# Mutations at the interface of a nanobody with a Bifidobacterium DUF4176 protein

The starting design was a nanobody (VHH) that lay against a helix and neighbouring loops of a DUF4176 domain-containing protein from an unclassified Bifidobacterium. All structures and binding outcomes described here were computed, not measured.

Target sequence: MFRTDEWLPIGSVVHVEDTNRLLMIAGAMQRDEATGKLWDYMGYPYPEGSTDPLKGVLFNKSGVDGVYSIGYLPAEGLNYLQMLKENEPEYLKAKEQAGSGADSVPADDGDEPAGDGGEA

Starting design: QVQLQESGGGLVQPGGSLRLSCAASGSVSDILVIGWYRQAPGKQRELVAAIVDGERIEYADSVKGRFTISRDNAKNTVYLQMNSLKPEDTAVYYCTAILYSNLKFYWGQGTQVTVSS

Backbone model:
């Protein structure tokens, strides 16, 4: 199982623990507008992508337990990864202040029912 | 883990040329990205040029047509040929690698390039 605390490129395809789908990373340093919490990534089910933008899955680096594809790295992508690394101290400070509660709302953002919404 | 050793920096007049070298050792078969970043005073590090996945070459827009990245696989060495240098190219240039196995950035110590009259 591959795990890293480094930033993965946008477009990487990963597995996240306790999920049943591969996810494509579509955003980094993401804020959940409903709770104000910060998450390392937002992703969409792969290969369907963003069929409903409100149903993105929020998750952290620590939840990634498999990397199936590393996203495309043009010059701008390499700069973006370096920028994320340089900004990470301020991001972690803000994340701790915003998310001093639990790490709880990965699947139900925006009232999403993707297979889990039907369970009681 | 890789070790990166730069050489070739220096002082040059505008319009001049320099060639940077970077010798890589250690887990060189695990390199996903190898290339060059630079950092000017008061700015963030920025990509200059890179070879990705052993084949694809990427350049920053600001250096296209002036800089050329190349490699010598027998020596595990990457070169940056810098032509038509401008004062805005003044920076510390870092050889940089990213490994497949951990996605970690590895950096050389940096070499100063100064473009000044």
């Amino acid at each position: 199982m591959f795990r890293t605390d480094e930033w993965l490129p946008i477009g990487s395809v990963v597995h996240v623990e306790d999920t049943n789908r591969l996810l494509m990373i579509a955003g980094a340093m993401q804020r959940d507008e409903a709770t104000g919490k910060l998450w390392d990534y937002m992703g969409y089910p792969y290969p369907e992508g963003s069929t409903d933008p409100l149903k993105g899955v929020l998750f952290n680096k620590s939840g990634v337990d498999g990397v199936y594809s590393i996203g495309y790295l043009p010059a701008e992508g390499l700069n973006y990864l370096q920028m994320l690394k340089e900004n990470e101290p301020e991001y972690l400070k803000a994340k701790e202040q915003a998310g001093s509660g639990a790490d709880s709302v990965p699947a139900d953002d925006g009232d999403e029912p993707a297979g889990d919404g039907g369970e009681a | 883990q890789v070790q990166l050793q730069e050489s070739g920096g220096g002082l040059v007049q505008p319009g001049g040329s320099l060639r940077l070298s970077c010798a890589a050792s250690g887990s060189v078969s695990d390199i996903l990205v190898i290339g060059w970043y630079r950092q000017a005073p008061g700015k963030q590090r920025e990509l200059v040029a890179a070879i990705v996945d052993g084949e694809r070459i990427e350049y920053a827009d600001s250096v296209k047509g002036r800089f050329t990245i190349s490699r010598d696989n027998a020596k595990n060495t990457v070169y940056l040929q810098m032509n038509s240098l401008k004062p805005e190219d003044t920076a510390v240039y870092y050889c940089t690698a990213i490994l497949y196995s951990n996605l970690k950035f590895y950096w050389g110590q940096g070499t100063q390039v100064t473009v000044s009259s």

Numbering is sequential along each chain, and residues belong to the binder unless assigned to the target. Framework residues Y37, R45, L47 and W107, with V33 of CDR1 and F105 of CDR3, covered the target helix around A75, L78, L81 and Q82. In CDR2, R56 and E58 hydrogen-bonded to the target backbone at L73 and A75, respectively, while CDR3 reached the target's N-terminal loop. Each design was made from, and compared with, the best so far, termed the incumbent.

## Y59F and K104P

Our calculations indicated that Y59F with K104P disfavored complex formation. Position 59 in CDR2 still only grazed target A75. In CDR3, packing against target E6 faded and L103 left target F2, suggesting that proline constrained the loop unfavorably.

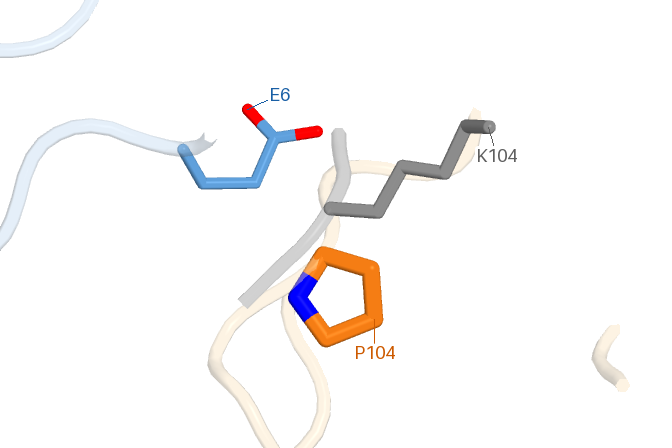
K104P beside target E6, with the old side chain gray, the new one orange and target residues blue. Throughout, dashed lines are the polar contacts of just the one model drawn; only those that persist from model to model count as bonds in the text.

## A50L and S101G

A50L with S101G was predicted to make the binder stick far less tightly, and no reliable pose emerged. A50 had lightly touched target L78, and S101 target F2. Leucine may have crowded the helix, or glycine loosened CDR3.

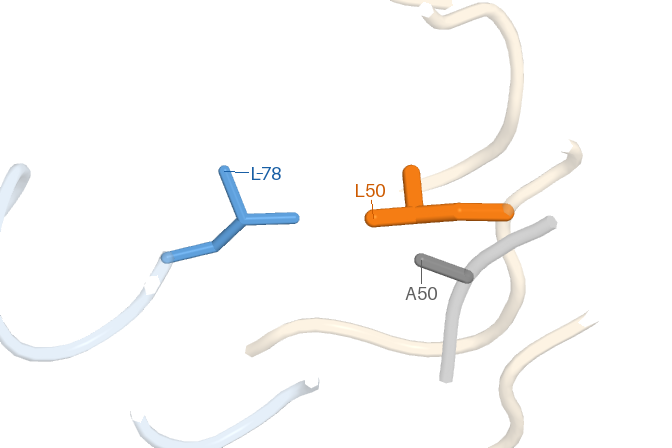
A50L beside target L78.

## Y59M and F105L

With Y59M and F105L, binding was expected to decrease. Position 59 remained peripheral, whereas L105 lost the phenylalanine's packing on target L81 and merely brushed target E6 and Q82. The smaller side chain probably covered the helix less well.

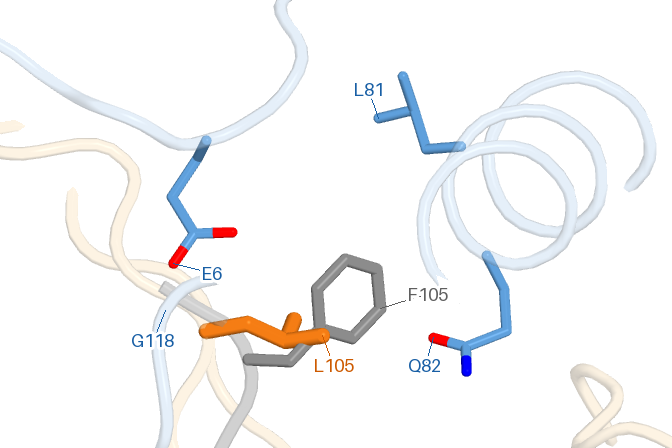
F105L among target E6, L81 and Q82.

## L32R and R56L

In the design with L32R and R56L, predicted recognition was far poorer, with no dependable pose. Leucine could not reproduce R56's side-chain hydrogen bond, and R32 brought charge to a CDR1 position near hydrophobic target I70 and L73. Either might have been responsible.

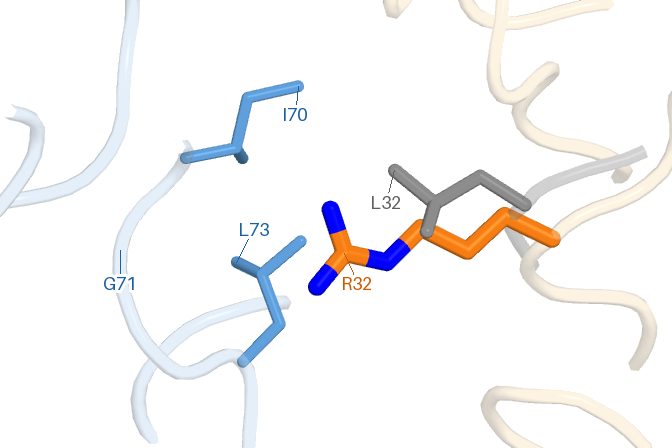
L32R near target I70, G71 and L73.

## E58D and Y100F

The sequence containing E58D and Y100F was modelled as binding more loosely. D58 kept the glutamate's contacts and position 100 still skimmed target F2, but R56 lost its hydrogen bond to target L73, suggesting an indirect cost.

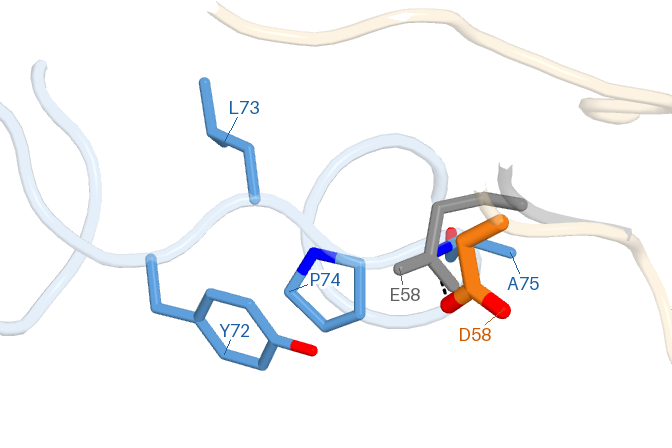
E58D beside target Y72, L73, P74 and A75.

## R56Q, Y59S and K104Q

Our calculations indicated that R56Q, Y59S and K104Q together disfavored binding. Contacts at 59 and 104 were preserved, but Q56 neither packed against target Y72 nor bonded to target L73, making the shorter side chain there the likeliest cause.

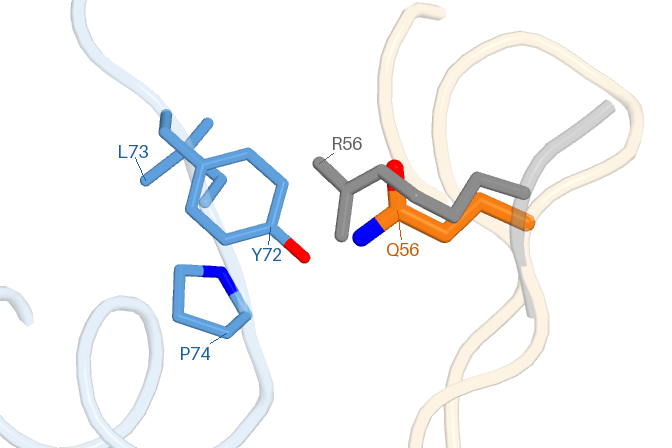
R56Q beside target Y72, L73 and P74.

## E58D

Put simply, E58D alone loosened the predicted grip. D58 kept its contacts but lay near the like charge of target E76, and R56 again lost its hydrogen bond, although V52 gained packing on target L73. Glutamate's extra length may help to position R56.

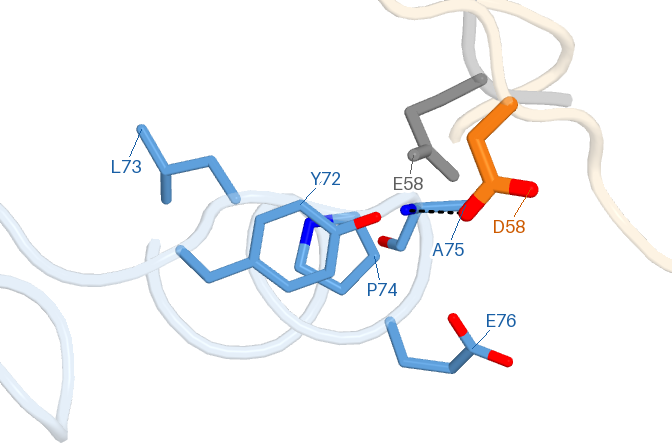
E58D with target residues Y72 to E76.

## V52D

Once V52D was introduced, expected binding fell sharply, and the complex could not be placed reliably. V52 in CDR2 had sat at the edge of target L73 and L78, where a carboxylate would probably shed water without finding a polar partner.

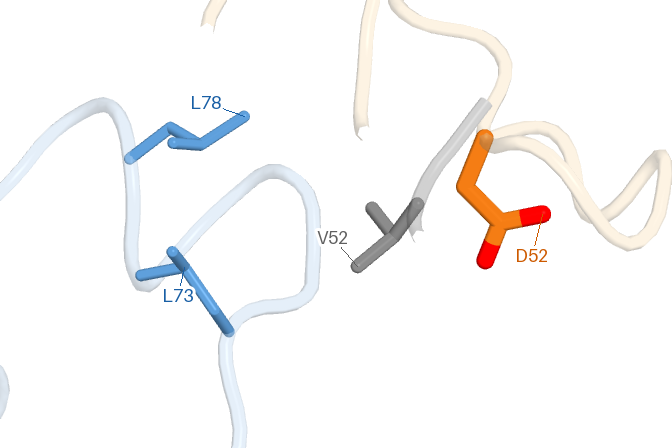
V52D near target L73 and L78.

## R56E and E58S

With R56E and E58S, computed recognition was poorer. S58 preserved the packing and backbone bond at its position, and V52 gained packing on target L73. E56 still rested on target Y72 but lacked the bond to target L73, consistent with the need for a hydrogen-bond donor.

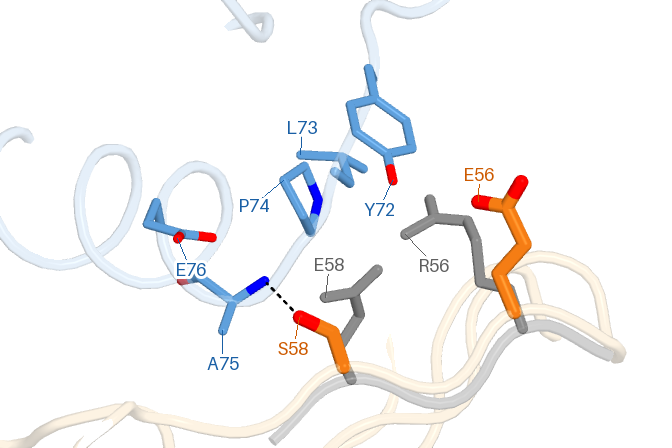
R56E and E58S with target residues Y72 to E76.

## E58W, I98Y and Y100E

The sequence containing E58W, I98Y and Y100E was predicted to bind far more loosely. Without a trustworthy pose the cause remained open, although large rings may have fitted poorly at 58, beside target P74, or at 98, near target L78.

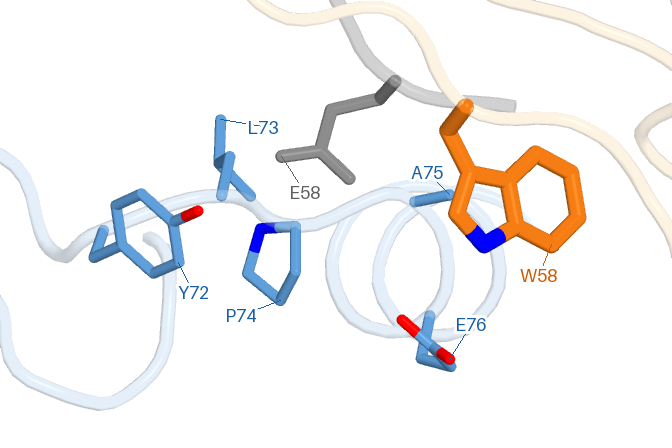
E58W with target residues Y72 to E76.

## R56V, E58Y and S101K

Our calculations indicated that R56V, E58Y and S101K strongly disfavored complex formation, leaving the pose uncertain. The CDR2 side chains that had bonded to the target backbone were replaced, which plausibly mattered more than the change at peripheral S101.

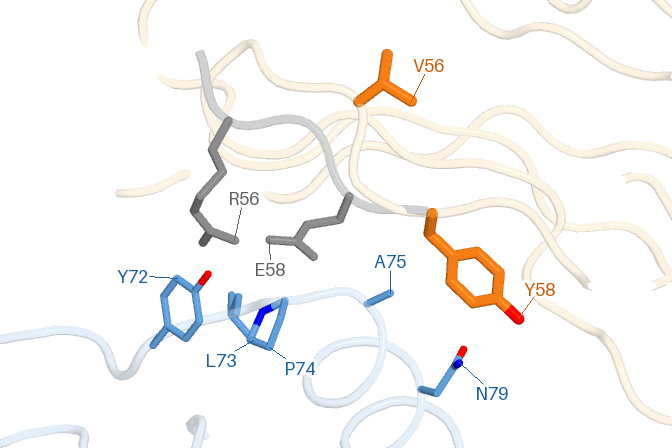
R56V and E58Y with target Y72 to A75 and N79.

## R56G and K104L

R56G with K104L made the modelled binder stick much less tightly, and no convincing arrangement was found. Glycine left no side chain to lie on target Y72, while leucine removed a positive charge beside target E6; both could have contributed.

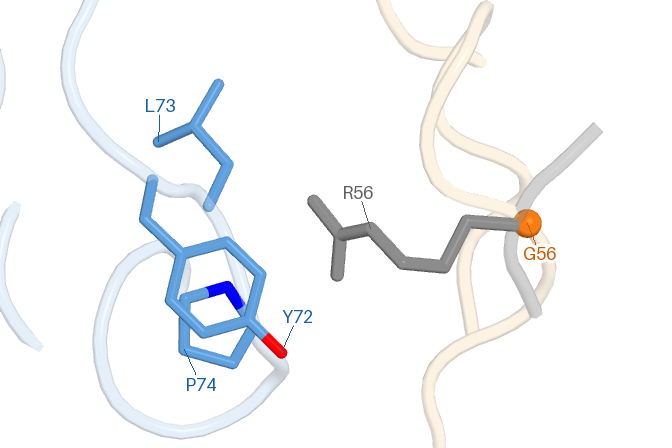
R56G beside target Y72, L73 and P74.

## E58L, Y59W and I98F

With E58L, Y59W and I98F, binding was expected to drop far below the incumbent's. The pose was unresolved, but leucine's side chain cannot hydrogen-bond to target A75, and the larger rings may have added crowding.

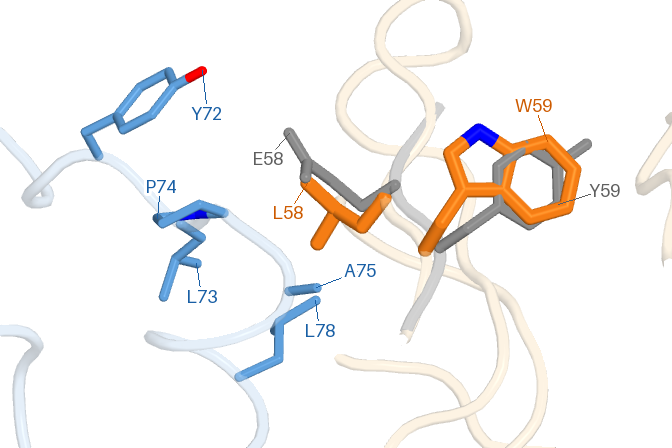
E58L and Y59W, laid onto the incumbent's pose, with target Y72 to A75 and L78.

## V33L, E58V and K104A

In the design with V33L, E58V and K104A, predicted recognition was much poorer, with no credible pose. The original residues had packed on target L78, P74 and E6, respectively, so the loss could not be traced to one region.

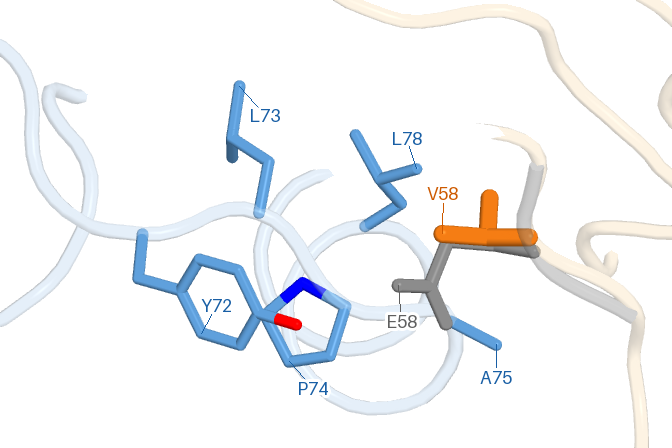
E58V with target Y72 to A75 and L78.

## R56W

The sequence containing only R56W was computed to bind far more loosely and gave no reliable pose. A rigid aromatic ring apparently could not replace flexible arginine, which had lain on target Y72 while reaching the backbone of target L73.

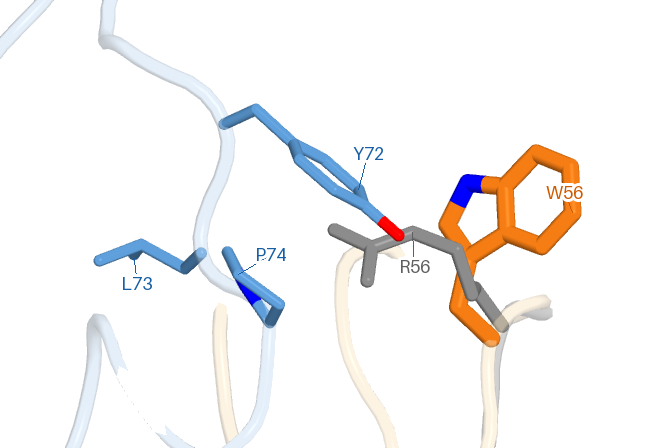
R56W beside target Y72, L73 and P74.

## Y100R and K104R

Our calculations indicated that Y100R with K104R favored complex formation, and this design became the incumbent. R100, like the tyrosine, only grazed target F2. R104 kept the packing on target E6 and added salt bridges to target D5 and E6. Its broad guanidinium group plausibly suited this acidic patch, although neither mutation was tested alone.

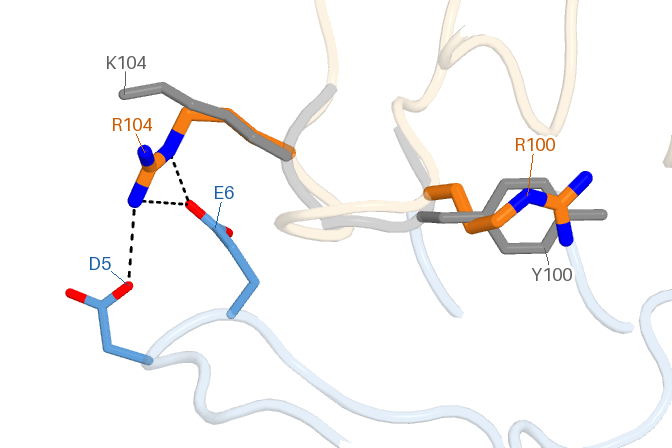
Y100R and K104R with target D5 and E6.

## F105W

Put simply, F105W made the binder stick more tightly in the prediction, and it was carried forward. In the incumbent, F105 had packed on target L81 and Q82; the larger indole also reached target K85, probably helping by covering another helical turn. Nearby, L103 exchanged packing on target I70 for target E6.

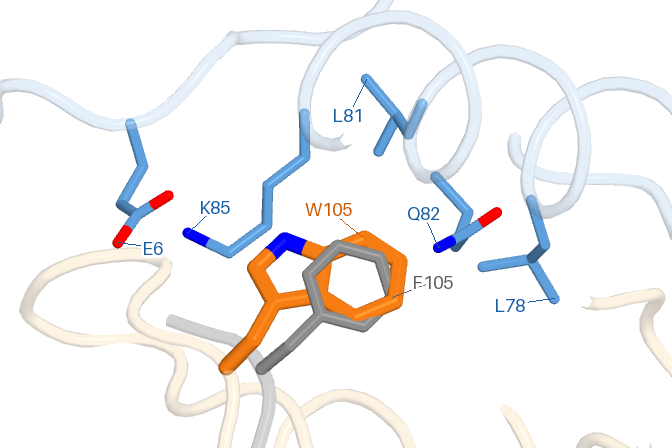
F105W among target E6, L78, L81, Q82 and K85.

## Y59E, L103M and R104S

With Y59E, L103M and R104S, binding was expected to increase, and all three were retained. Whereas L103 had packed on target F2, E6 and L8, M103 settled against target P9 and I70, a hydrophobic patch that may suit flexible methionine. R104 had already drifted to light contact with target D5 and E6, so serine perhaps sacrificed little. E59 remained marginal to target A75. The individual contributions were not separated.

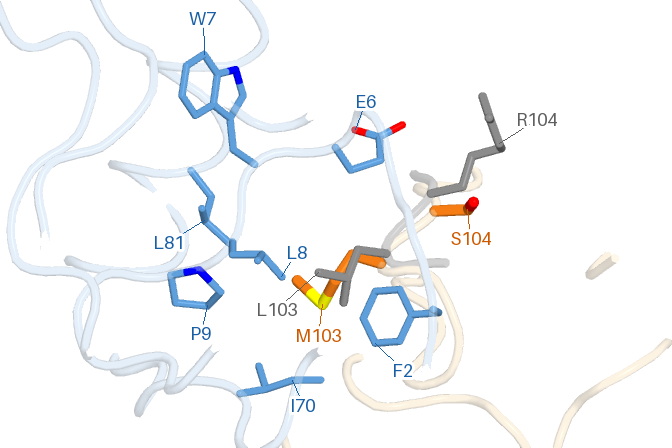
L103M and R104S with target F2, E6, L8, P9 and I70.

## E59L, I98T and S101I

In the design with E59L, I98T and S101I, predicted recognition was far poorer, and the incumbent stood. Positions 59 and 101 remained peripheral, but T98 lost the isoleucine's light contact with target L78, and W105 no longer packed on target Q82 or K85. I98 may therefore have supported the tryptophan.

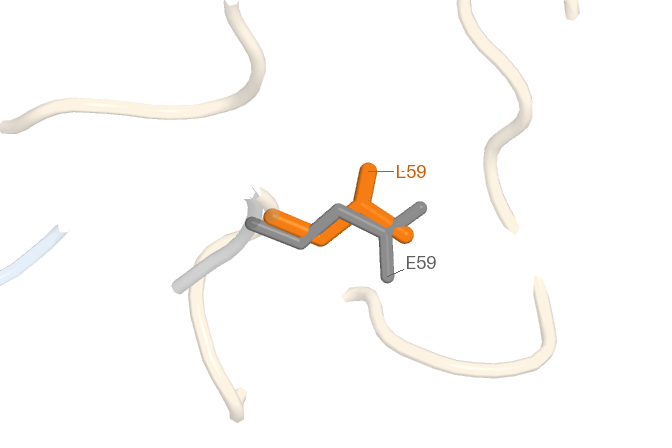
E59L, with no target residue close enough to be drawn.

## The final design and what the target favors

The best design carried Y59E, Y100R, L103M, K104S and F105W relative to the start. Its predicted binding was far better, and its interface was modelled with confidence.

Final sequence: QVQLQESGGGLVQPGGSLRLSCAASGSVSDILVIGWYRQAPGKQRELVAAIVDGERIEEADSVKGRFTISRDNAKNTVYLQMNSLKPEDTAVYYCTAILRSNMSWYWGQGTQVTVSS

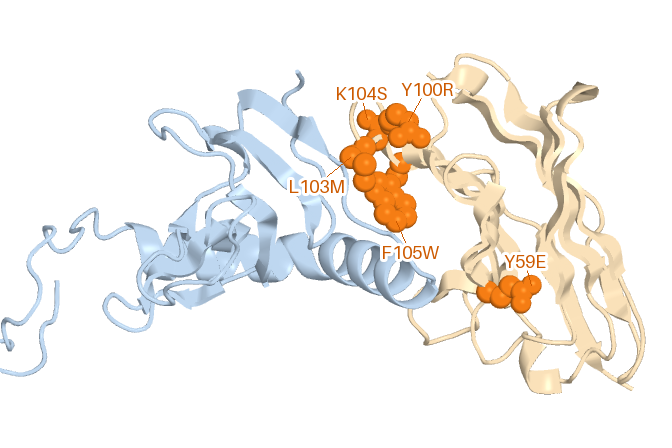
The final complex, with the target pale blue, the binder pale orange and side chains that differ from the start as orange spheres.

The predictions favored hydrophobic and aromatic cover for the target helix. V33, Y37, L47 and W107 supplied much of it, with R45 against target Q82, although these framework positions were never varied. At 105, tryptophan was preferred, spanning target L81, Q82 and K85. Beside the helix, the favored design placed L32 on target I70 and methionine at 103 on target P9 and I70, with N102 making a backbone hydrogen bond to target T4. A positive charge at 104 was not essential.

In CDR2, the predictions favored arginine at 56 and glutamate at 58, long polar side chains that both pack and bond to the target backbone; every design replacing either fared worse. They argued against aspartate at 52 and, less certainly because the mutations came in combinations, against charge at 32, bulk at 50, replacement of I98, proline at 104 and a smaller side chain at 105.